# Reading a nanobody interface, one mutation at a time

## The two sequences

The target is a UspA domain-containing protein from bacteria, and the sequence shown may be only one domain of it.

Target: MGMVSTEAPMMRRPVSPRPLVVIRFDDPNVEYEQAVYMAVNEALDRYPDAQFELVAVTPTQGNAAKVAIETTRARRNAEKVLRSLTQMGLTSDRIILSSLSNDQIDSNEVHLYIR

The binder is a nanobody, a single antibody domain that meets its target mainly through three loops, CDR1, CDR2 and CDR3.

Starting binder: EVQLQASGGGLVQAGGSLRLSCAASGRTFSVTEAAWFRQAPGKEREFVTAIVLSIGTASYTDSVKGRFTISRDNAKNTVYLEMNSLKPEDTAVYYCATRTELAGRRNYRPEAFDYWGQGTQVTVSS

Predicted starting complex, target first:
Amino acid sequence: MGMVSTEAPMMRRPVSPRPLVVIRFDDPNVEYEQAVYMAVNEALDRYPDAQFELVAVTPTQGNAAKVAIETTRARRNAEKVLRSLTQMGLTSDRIILSSLSNDQIDSNEVHLYIR
Amino acid sequence: EVQLQASGGGLVQAGGSLRLSCAASGRTFSVTEAAWFRQAPGKEREFVTAIVLSIGTASYTDSVKGRFTISRDNAKNTVYLEMNSLKPEDTAVYYCATRTELAGRRNYRPEAFDYWGQGTQVTVSS
């Protein structure tokens, strides 16, 4: 019965269900580390060999210059979260970094998925 | 590549308190989590408590909750265990241990830890 989705290119949305964590960067100083730590540990408790995906989500409302700025911010935010995860002891070979555009949001987000 | 020195053990009456220290040296920048284990005579080494050094989140085995507190001083590369309301059942050799990889909160088996201190004896008399 199980239909297996094809593996996604780096730009595709994950096939998996909802993210473990959604981080909204409407405040650039948002505190996310405790939530991310708790989510990753819960995932590892159930799936010790789990892989994770960080998705940089860019809001695409506005002109091309605004979208370019938001794209750079999204990458920086995802890299910041990646650094937090590796500092907590999640090795970088378990983390895939990808990006996604979304015209329904008004601020940068980073989504964490278990894979 | 990480060396751990545990100290602060001793003999104390039931109801008393002790403070253990675990000082780390070597490649301490790679250490992400520190833990205390204990081993009573004739028993297997068991988990007591752990702390994630970057964010300070602590975990405790049920038998020590409310009595023991783990803390860290990252500037001194040292982790502490404050033990209050000590019971004869707390008598054991206490070991500090560290690991570099996040492995989930349920994986506090000794095999999940990379570096170990020598241990310090805690004896609680009735």
């Amino acid at each position: 019965m199980g239909m297996v989705s094809t593996e996604a290119p780096m730009m595709r949305r994950p096939v998996s269900p909802r993210p473990l964590v959604v981080i909204r960067f409407d405040d650039p100083n948002v505190e996310y580390e405790q939530a991310v730590y708790m989510a990753v540990n819960e995932a590892l408790d159930r799936y010790p060999d789990a892989q994770f995906e960080l998705v940089a989500v860019t809001p695409t409302q506005g002109n091309a210059a605004k979208v370019a700025i938001e794209t750079t911010r999204a990458r920086r935010n995802a890299e910041k979260v990646l650094r937090s995860l590796t500092q907590m002891g999640l090795t970088s070979d378990r983390i895939i970094l990808s990006s996604l555009s979304n015209d329904q949001i008004d601020s940068n987000e980073v989504h964490l998925y278990i894979r | 590549e990480v060396q751990l020195q545990a100290s602060g053990g001793g003999l104390v009456q039931a109801g008393g308190s002790l403070r253990l220290s675990c000082a780390a040296s070597g490649r301490t920048f790679s250490v992400t989590e520190a833990a205390w284990f204990r081993q009573a005579p004739g028993k297997e080494r068991e988990f007591v408590t752990a702390i994630v050094l970057s964010i300070g989140t602590a975990s405790y085995t049920d038998s020590v909750k409310g009595r023991f507190t783990i803390s860290r001083d990252n500037a001194k590369n040292t982790v502490y265990l404050e033990m209050n309301s000590l019971k004869p059942e707390d008598t054991a050799v206490y070991y500090c241990a560290t690991r570099t990889e996040l492995a989930g909160r349920r994986n506090y088996r000794p095999e999940a830890f990379d570096y170990w201190g020598q241990g310090t004896q805690v004896t609680v008399s009735s």

Residues are numbered sequentially along each chain as shown, not by an antibody scheme.

## The site

The binder sits on two stretches of the target. One is helical and includes Glu33, Gln34, Tyr37, Met38, Val40, Asn41, Glu42, Leu44 and Asp45. The other runs from the helical residues Gln87 and Met88 into a loop, Gly89, Leu90 and Thr91. The surface therefore mixes greasy side chains with polar and acidic ones.

Structures and outcomes here are computed, not measured: a prediction model supplies them, and real binding may differ. Each variant is compared with the working design, the best one so far, which at first is the starting binder.

## Glutamate 101 to tyrosine

Q: Glu101 is in the binder's CDR3, where it rests against the target's Thr91. Does the variant with glutamate 101 to tyrosine bind the target more tightly than the working design does, as far as the model can tell?

A: No, it is predicted to bind less tightly, so Glu101 stays. The model does not place Tyr101 reliably, so its new contacts cannot be read. Tyrosine is larger and lacks glutamate's negative charge, and either difference may count against it.

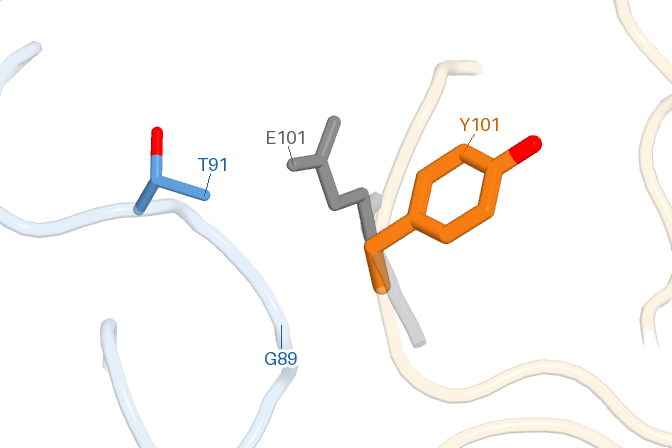
Close-up of glutamate 101 to tyrosine, with the old side chain in gray, the new one in orange and the target's Gly89 and Thr91 in blue. Here and below, any dashes link polar atoms that lie close in one sampled model; some don't hold up in repeat predictions, and the text doesn't count them.

## Leucine 102 to phenylalanine

Q: Leu102, also in CDR3, lies against the target's Tyr37, Val40, Leu44 and Gly89, and its backbone hydrogen-bonds with the backbone of Gly89. If we make the mutation leucine 102 to phenylalanine, do we lose predicted affinity?

A: Yes, predicted affinity falls, and leucine is kept. The position of Phe102 is uncertain in the model. Phenylalanine is still hydrophobic, so greasiness alone does not seem to be enough; its rigid, bulky ring may suit this crowded spot less well.

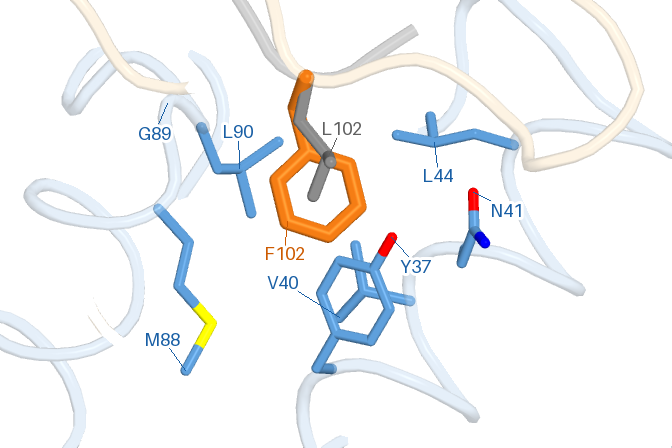
Close-up of leucine 102 to phenylalanine, with the target's Tyr37, Val40, Leu44, Met88 and Gly89 among the residues drawn.

## Threonine 32 to leucine, with isoleucine 55 to tyrosine

Q: Thr32 in CDR1 touches the target's Met88 and Gly89, while Ile55 in CDR2 sits against Glu33 and Tyr37. We are deciding which designs to keep: should this double variant be expected to bind worse than the working design?

A: Yes, worse than the reference, by prediction. Neither new side chain is placed with confidence, and the two mutations come together, so the loss cannot be assigned to one of them. Both new residues are bigger than the old, which may be hard to fit.

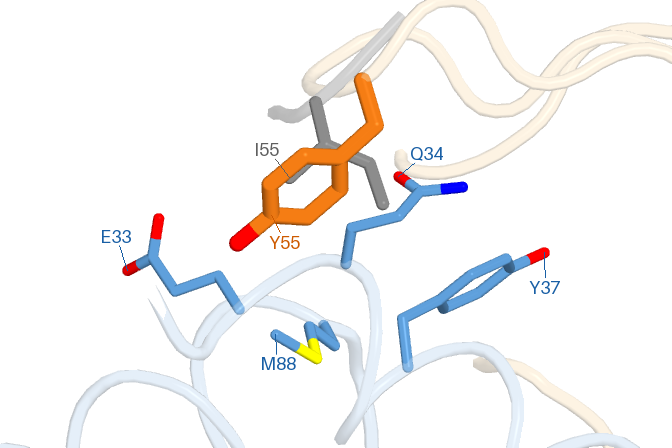
Close-up of isoleucine 55 to tyrosine, with the target's Glu33, Gln34, Tyr37 and Met88.

## Glutamate 101 to serine

Q: Back to Glu101 and its contact with the target's Thr91, this time with a small replacement. Is the variant with glutamate 101 to serine predicted to bind more tightly than the working design?

A: No, less tightly, according to the model, and glutamate remains. Ser101 has no dependable placement. Serine is small where tyrosine was large, yet both are predicted to do worse. What they share is the loss of the negative charge, a possible reason, although the contact with Thr91 does not show why charge would matter.

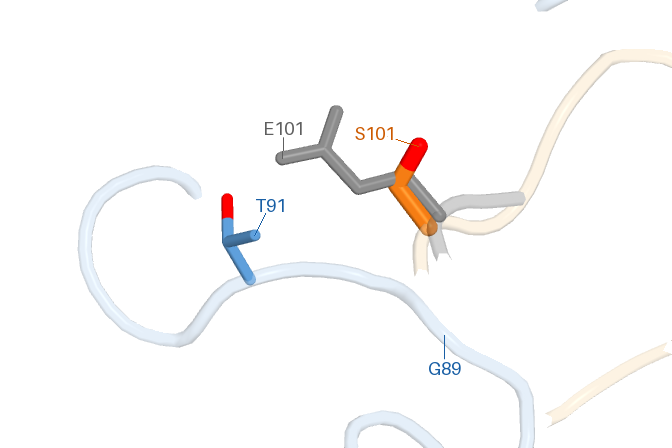
Close-up of glutamate 101 to serine, with the target's Gly89 and Thr91.

## Threonine 57 to tryptophan, with glycine 104 to tryptophan

Q: Thr57 in CDR2 hydrogen-bonds to the target's Gln34 and rests on Tyr37. Gly104 in CDR3 gives a backbone hydrogen bond to Asn41. If we change both to tryptophan, do we lose predicted affinity?

A: Yes, the model expects affinity to fall, and both original residues stay. It cannot settle where either tryptophan goes. Each mutation puts a very large side chain where a small one, or none, had been, so crowding is a fair guess, but the pair does not show which change costs more.

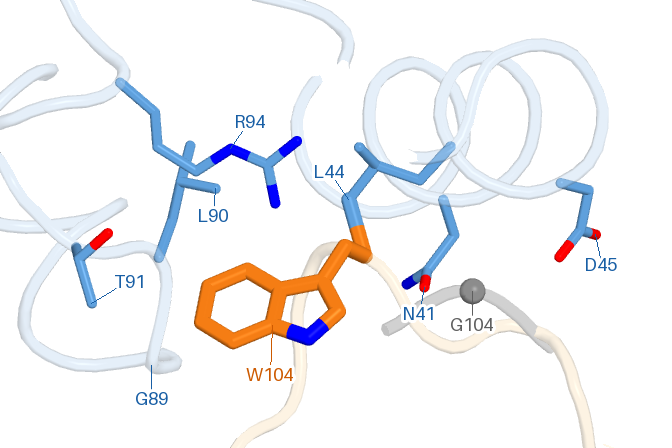
Close-up of glycine 104 to tryptophan, with the target's Asn41, Leu44, Asp45 and Thr91 among the residues drawn.

## Isoleucine 55 to valine, with glutamate 101 to leucine

Q: Ile55 touches the target's Glu33 and Tyr37, and Glu101 touches Thr91. If we had to choose which designs to keep, would we expect this double variant to bind worse than the working design?

A: Yes, worse than the reference in the prediction. Both new side chains lack a trustworthy position. Valine is slightly smaller than isoleucine, and leucine gives up glutamate's charge. Either may contribute, and this variant cannot separate them.

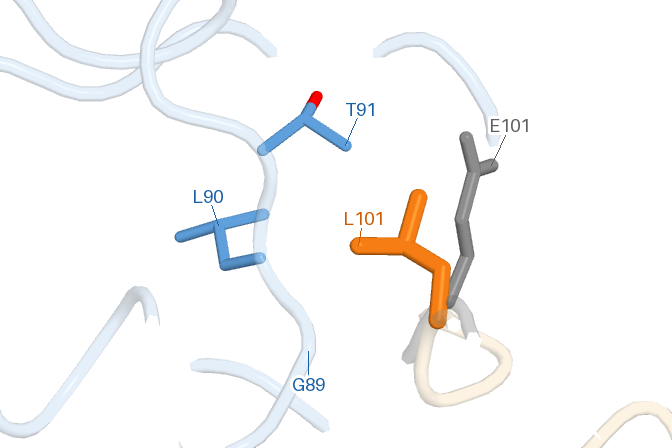
Close-up of glutamate 101 to leucine, with the variant laid onto the earlier design's pose and the target's Gly89, Leu90 and Thr91 drawn.

## Alanine 103 to lysine, with arginine 106 to lysine

Q: In CDR3, Ala103 has no steady contact with the target. Arg106 lies against the target's Asp45, with one hydrogen bond from its backbone to Asp45 and another from its side chain to the backbone of Asp45. Does this double variant bind more tightly than the working design, by the model's estimate?

A: Yes, more tightly, the model predicts, so Lys103 and Lys106 both join the working design. Lys103 makes light contact with Leu44. Lys106 keeps the backbone hydrogen bond and the contact with Asp45, but the side-chain hydrogen bond is gone. Lysine's positive charge suits a neighborhood containing acidic Asp45, which may help. How much each mutation contributes is unknown.

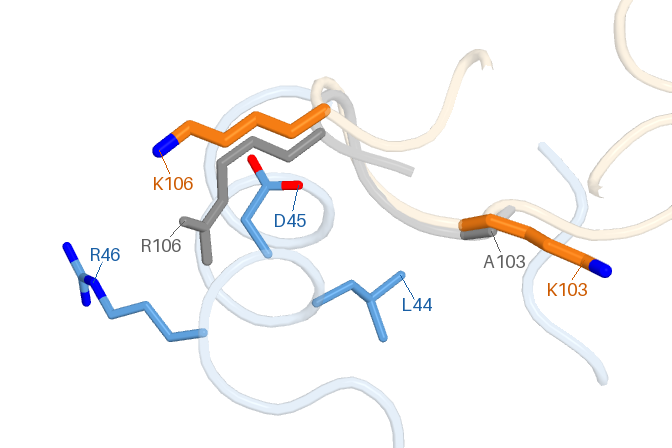
Close-up of arginine 106 to lysine and alanine 103 to lysine, with the target's Leu44, Asp45 and Arg46.

## Isoleucine 55 to tryptophan, with arginine 105 to asparagine

Q: In the new working design, Ile55 touches the target's Glu33, Tyr37 and Met88. Arg105 in CDR3 rests on Met38 and Asn41, forms a salt bridge with Asp45 and gives Asp45 a backbone hydrogen bond. If we make both mutations, do we lose predicted affinity?

A: Yes, affinity is predicted to drop, and neither mutation is kept. The model is unsure of both new side chains. Tryptophan is much bulkier than isoleucine, and asparagine is shorter than arginine, with less to lay against Met38. Those are plausible causes, but the two effects are not separated.

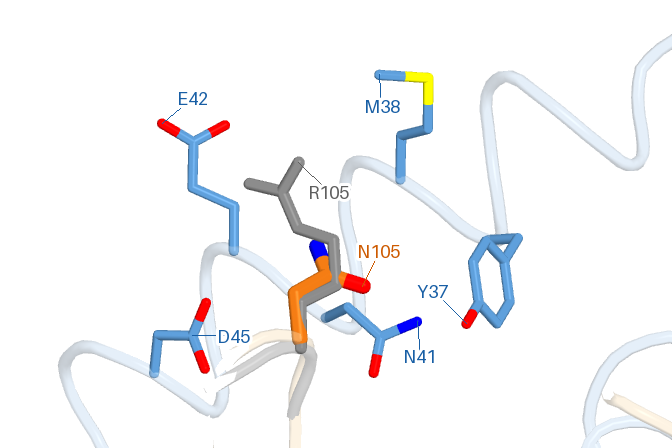
Close-up of arginine 105 to asparagine, with the target's Tyr37, Met38, Asn41, Glu42 and Asp45.

## Leucine 102 to methionine

Q: Leu102 now touches the target's Tyr37, Val40, Asn41, Leu44 and Gly89, and still shares its backbone hydrogen bond with Gly89. When sorting designs to keep, should we expect the variant with leucine 102 to methionine to bind worse than the working design?

A: No, it is expected to bind better, and Met102 is carried forward. Met102 keeps the contacts with Tyr37, Val40, Leu44 and Gly89 as well as the backbone hydrogen bond. It loses Asn41 and gains Met88. A long, flexible, hydrophobic side chain probably suits this greasy patch. Here the mutation stands alone, so the predicted gain belongs to it.

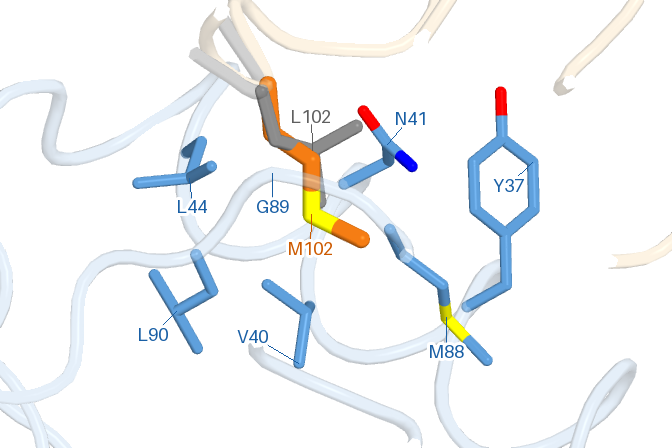
Close-up of leucine 102 to methionine, with the target's Tyr37, Val40, Leu44, Met88 and Gly89 among the residues drawn.

## Threonine 32 to alanine, with arginine 105 to leucine

Q: Thr32 touches the target's Met88 and Gly89. Arg105 rests on Met38 and Asn41 and gives a backbone hydrogen bond to Asp45. Is this double variant predicted to bind more tightly than the working design?

A: Yes, far more tightly in the model's view, and both mutations are kept. Ala32 has only slight contact with Gln87, Met88 and Gly89. Leu105 keeps Met38, Asn41 and the backbone hydrogen bond to Asp45, and adds Tyr37. Hydrophobic leucine is a natural partner for Tyr37 and Met38, which may explain part of the gain, though the share due to alanine 32 is not isolated.

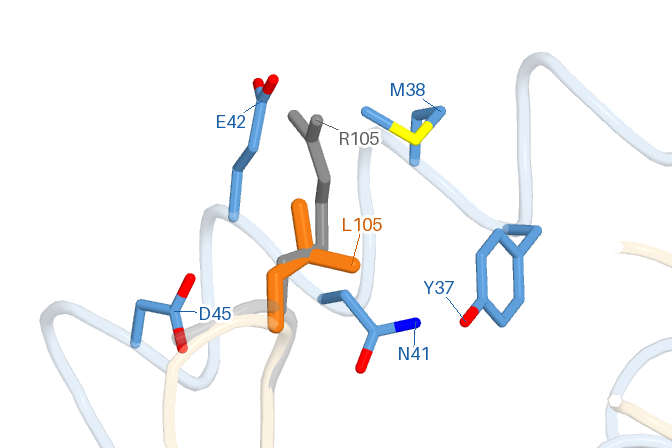
Close-up of arginine 105 to leucine, with the target's Tyr37, Met38, Asn41, Glu42 and Asp45.

## Lysine 103 to arginine, with glycine 104 to glutamate

Q: Lys103 lightly touches the target's Asn41, Leu44 and Asp45, and the backbone of Gly104 hydrogen-bonds to Asn41. If we make both mutations, do we lose predicted affinity?

A: Yes, and the predicted fall is large, so Lys103 and Gly104 stay. No reliable contacts can be read for either new residue. Arginine keeps lysine's positive charge, whereas glutamate brings bulk and a negative charge close to acidic Asp45. That makes glutamate the likelier problem, but the pair does not prove it.

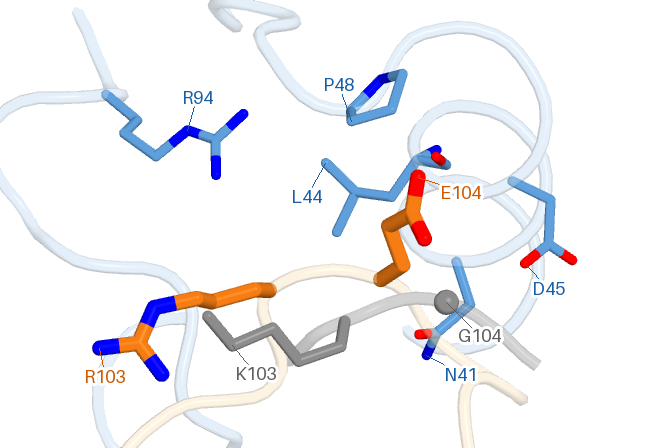
Close-up of lysine 103 to arginine and glycine 104 to glutamate, with the variant laid onto the earlier design's pose and the target's Asn41, Leu44 and Asp45 among the residues drawn.

## Leucine 105 to isoleucine

Q: Leu105 lies against the target's Tyr37, Met38 and Asn41, with a backbone hydrogen bond to Asp45. In choosing designs to keep, should we expect the variant with leucine 105 to isoleucine to bind worse than the working design?

A: Yes, worse than the reference, by prediction, and leucine stays. Ile105 still touches Met38 and Asn41, and its backbone now hydrogen-bonds to Asn41 as well as Asp45, but the contact with Tyr37 is lost. The two side chains are equally greasy and equal in size, so shape, and with it the reach to Tyr37, probably matters.

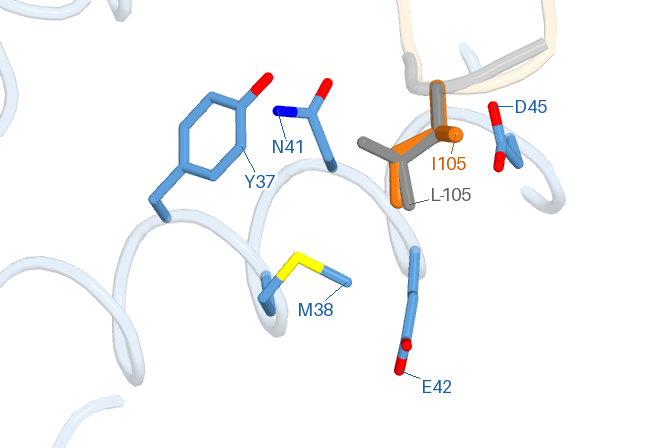
Close-up of leucine 105 to isoleucine, with the target's Tyr37, Met38, Asn41, Glu42 and Asp45.

## Isoleucine 55 to valine

Q: Ile55 touches the target's Glu33, Tyr37 and Met88. Does the variant with isoleucine 55 to valine, now made alone, bind more tightly than the working design in the prediction?

A: No, it is predicted to bind far less tightly, and isoleucine is kept. Val55 still meets Glu33 and Met88 but no longer touches Tyr37. Valine is one carbon shorter, which likely accounts for the missing contact. The size of the predicted loss is striking for so small a change.

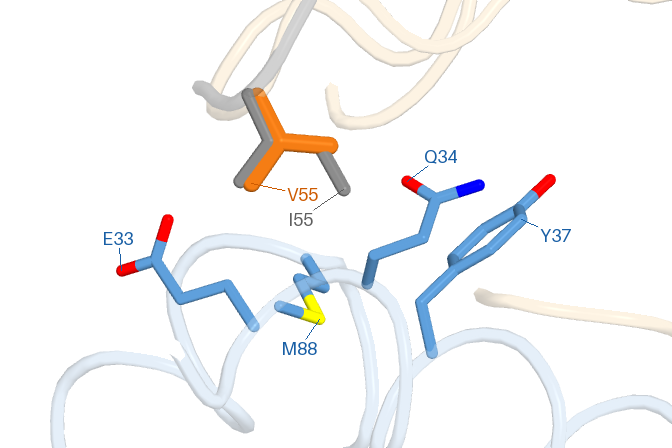
Close-up of isoleucine 55 to valine, with the target's Glu33, Gln34, Tyr37 and Met88.

## Methionine 102 to histidine, with glycine 104 to alanine

Q: Met102 touches the target's Tyr37, Val40, Met88, Gly89 and Leu90, and shares a backbone hydrogen bond with Gly89. Gly104 gives its backbone hydrogen bond to Asn41. If we make both mutations, do we lose predicted affinity?

A: Yes, a great deal of it, the model expects, and both residues stay as they were. Neither replacement is placed clearly. Histidine is more polar than methionine and so a poorer match for greasy neighbors. Alanine adds only a methyl group to glycine, and whether that matters cannot be told from this pair.

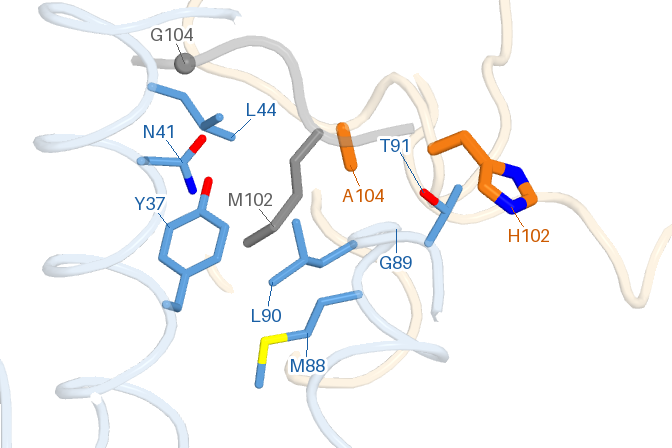
Close-up of methionine 102 to histidine and glycine 104 to alanine, with the variant laid onto the earlier design's pose and the target's Tyr37, Asn41, Met88 and Gly89 among the residues drawn.

## Valine 52 to leucine, with isoleucine 55 to phenylalanine

Q: In CDR2, Val52 rests on the target's Tyr37, and Ile55 touches Glu33, Tyr37 and Met88. With designs to keep or drop, should we expect this double variant to bind worse than the working design?

A: Yes, far worse than the reference, the model predicts. Leu52 keeps Tyr37 and adds Met88. Phe55 meets Glu33, Ser84, Gln87 and Met88 but leaves Tyr37. Elsewhere, the binder's Ser54 gains a hydrogen bond to the backbone of Gln87, while Thr57 loses its hydrogen bond to Gln34 and Met102 loses Leu90. New contacts evidently do not make up for the losses, and the larger side chains may be what shifts the loop. The two mutations are not separated.

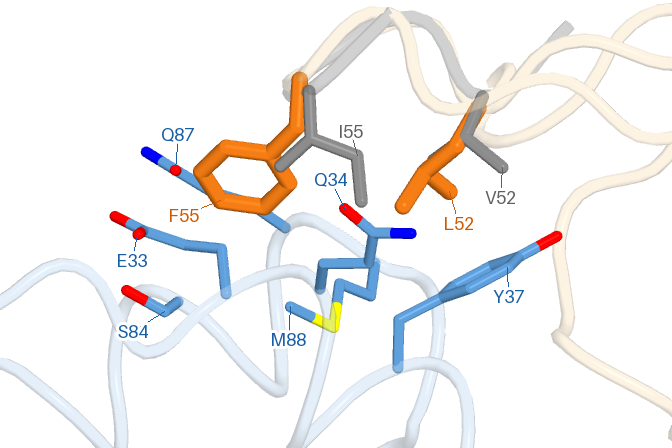
Close-up of isoleucine 55 to phenylalanine and valine 52 to leucine, with the target's Glu33, Tyr37, Ser84, Gln87 and Met88 among the residues drawn.

## Methionine 102 to arginine

Q: Met102 still touches the target's Tyr37, Val40, Met88, Gly89 and Leu90, with its backbone hydrogen bond to Gly89. Is the variant with methionine 102 to arginine predicted to bind more tightly than the working design?

A: No, far less tightly, by prediction, and methionine stays. Arg102 has no clear position in the model. Arginine is long, like methionine, but charged, and a charge is probably costly among such hydrophobic neighbors.

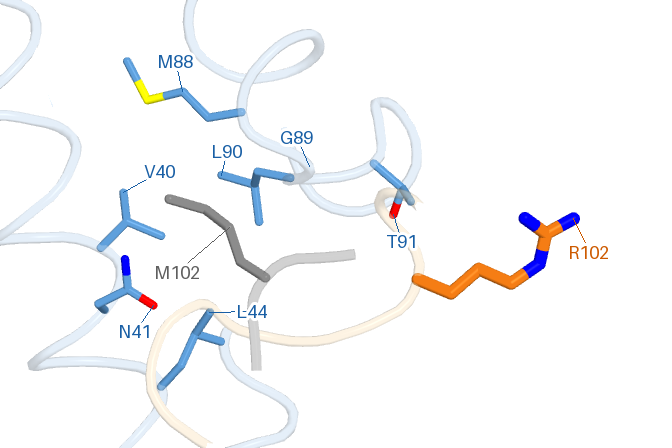
Close-up of methionine 102 to arginine, with the variant laid onto the earlier design's pose and the target's Val40, Leu44, Met88, Gly89 and Leu90 among the residues drawn.

## The final design

The overall best is the working design that gained Ala32 and Leu105. It differs from the starting binder at five positions: Ala32, Met102, Lys103, Leu105 and Lys106. It is predicted to bind far better than the start, and the model is confident of its interface.

Final binder: EVQLQASGGGLVQAGGSLRLSCAASGRTFSVAEAAWFRQAPGKEREFVTAIVLSIGTASYTDSVKGRFTISRDNAKNTVYLEMNSLKPEDTAVYYCATRTEMKGLKNYRPEAFDYWGQGTQVTVSS

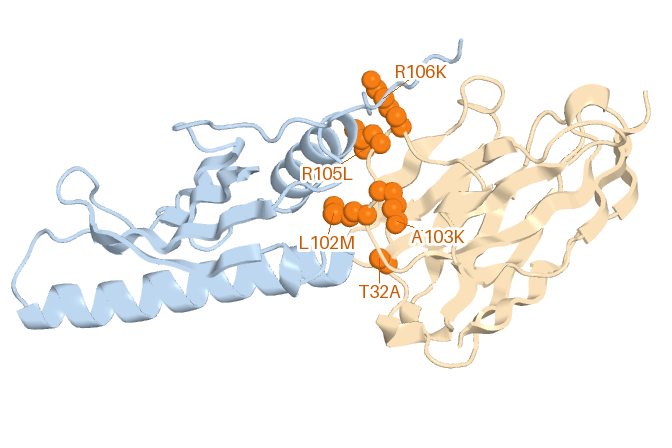
The whole final complex, with the target in pale blue, the binder in pale orange and the side chains that differ from the start as orange spheres.

## What this target wants from a binder

The predictions favor a hydrophobic core built around the target's Tyr37. Position 102 wants a long, flexible, uncharged side chain: methionine is predicted to beat leucine, while phenylalanine and arginine each do worse alone. Position 105 favors leucine, since isoleucine loses Tyr37 and some predicted affinity with it. Position 55 favors isoleucine. Valine alone is predicted to be far worse, and the larger aromatic residues fare badly too, though only in company with other mutations.

Around that core, the predictions favor keeping glutamate at 101, where tyrosine and serine each do worse alone; the contacts do not fully explain why. Glycine at 104 looks worth keeping for its backbone hydrogen bond to Asn41, but every replacement there came with a second mutation. Lysines at 103 and 106 suit the surroundings of acidic Asp45, with credit shared between them. Alanine at 32 belongs to the best design, but its own effect is untested.

What to avoid, on these predictions, is charge at 102, any trimming or reshaping that costs contact with Tyr37, and the assumption that a bigger side chain, or a longer list of contacts, means a tighter fit.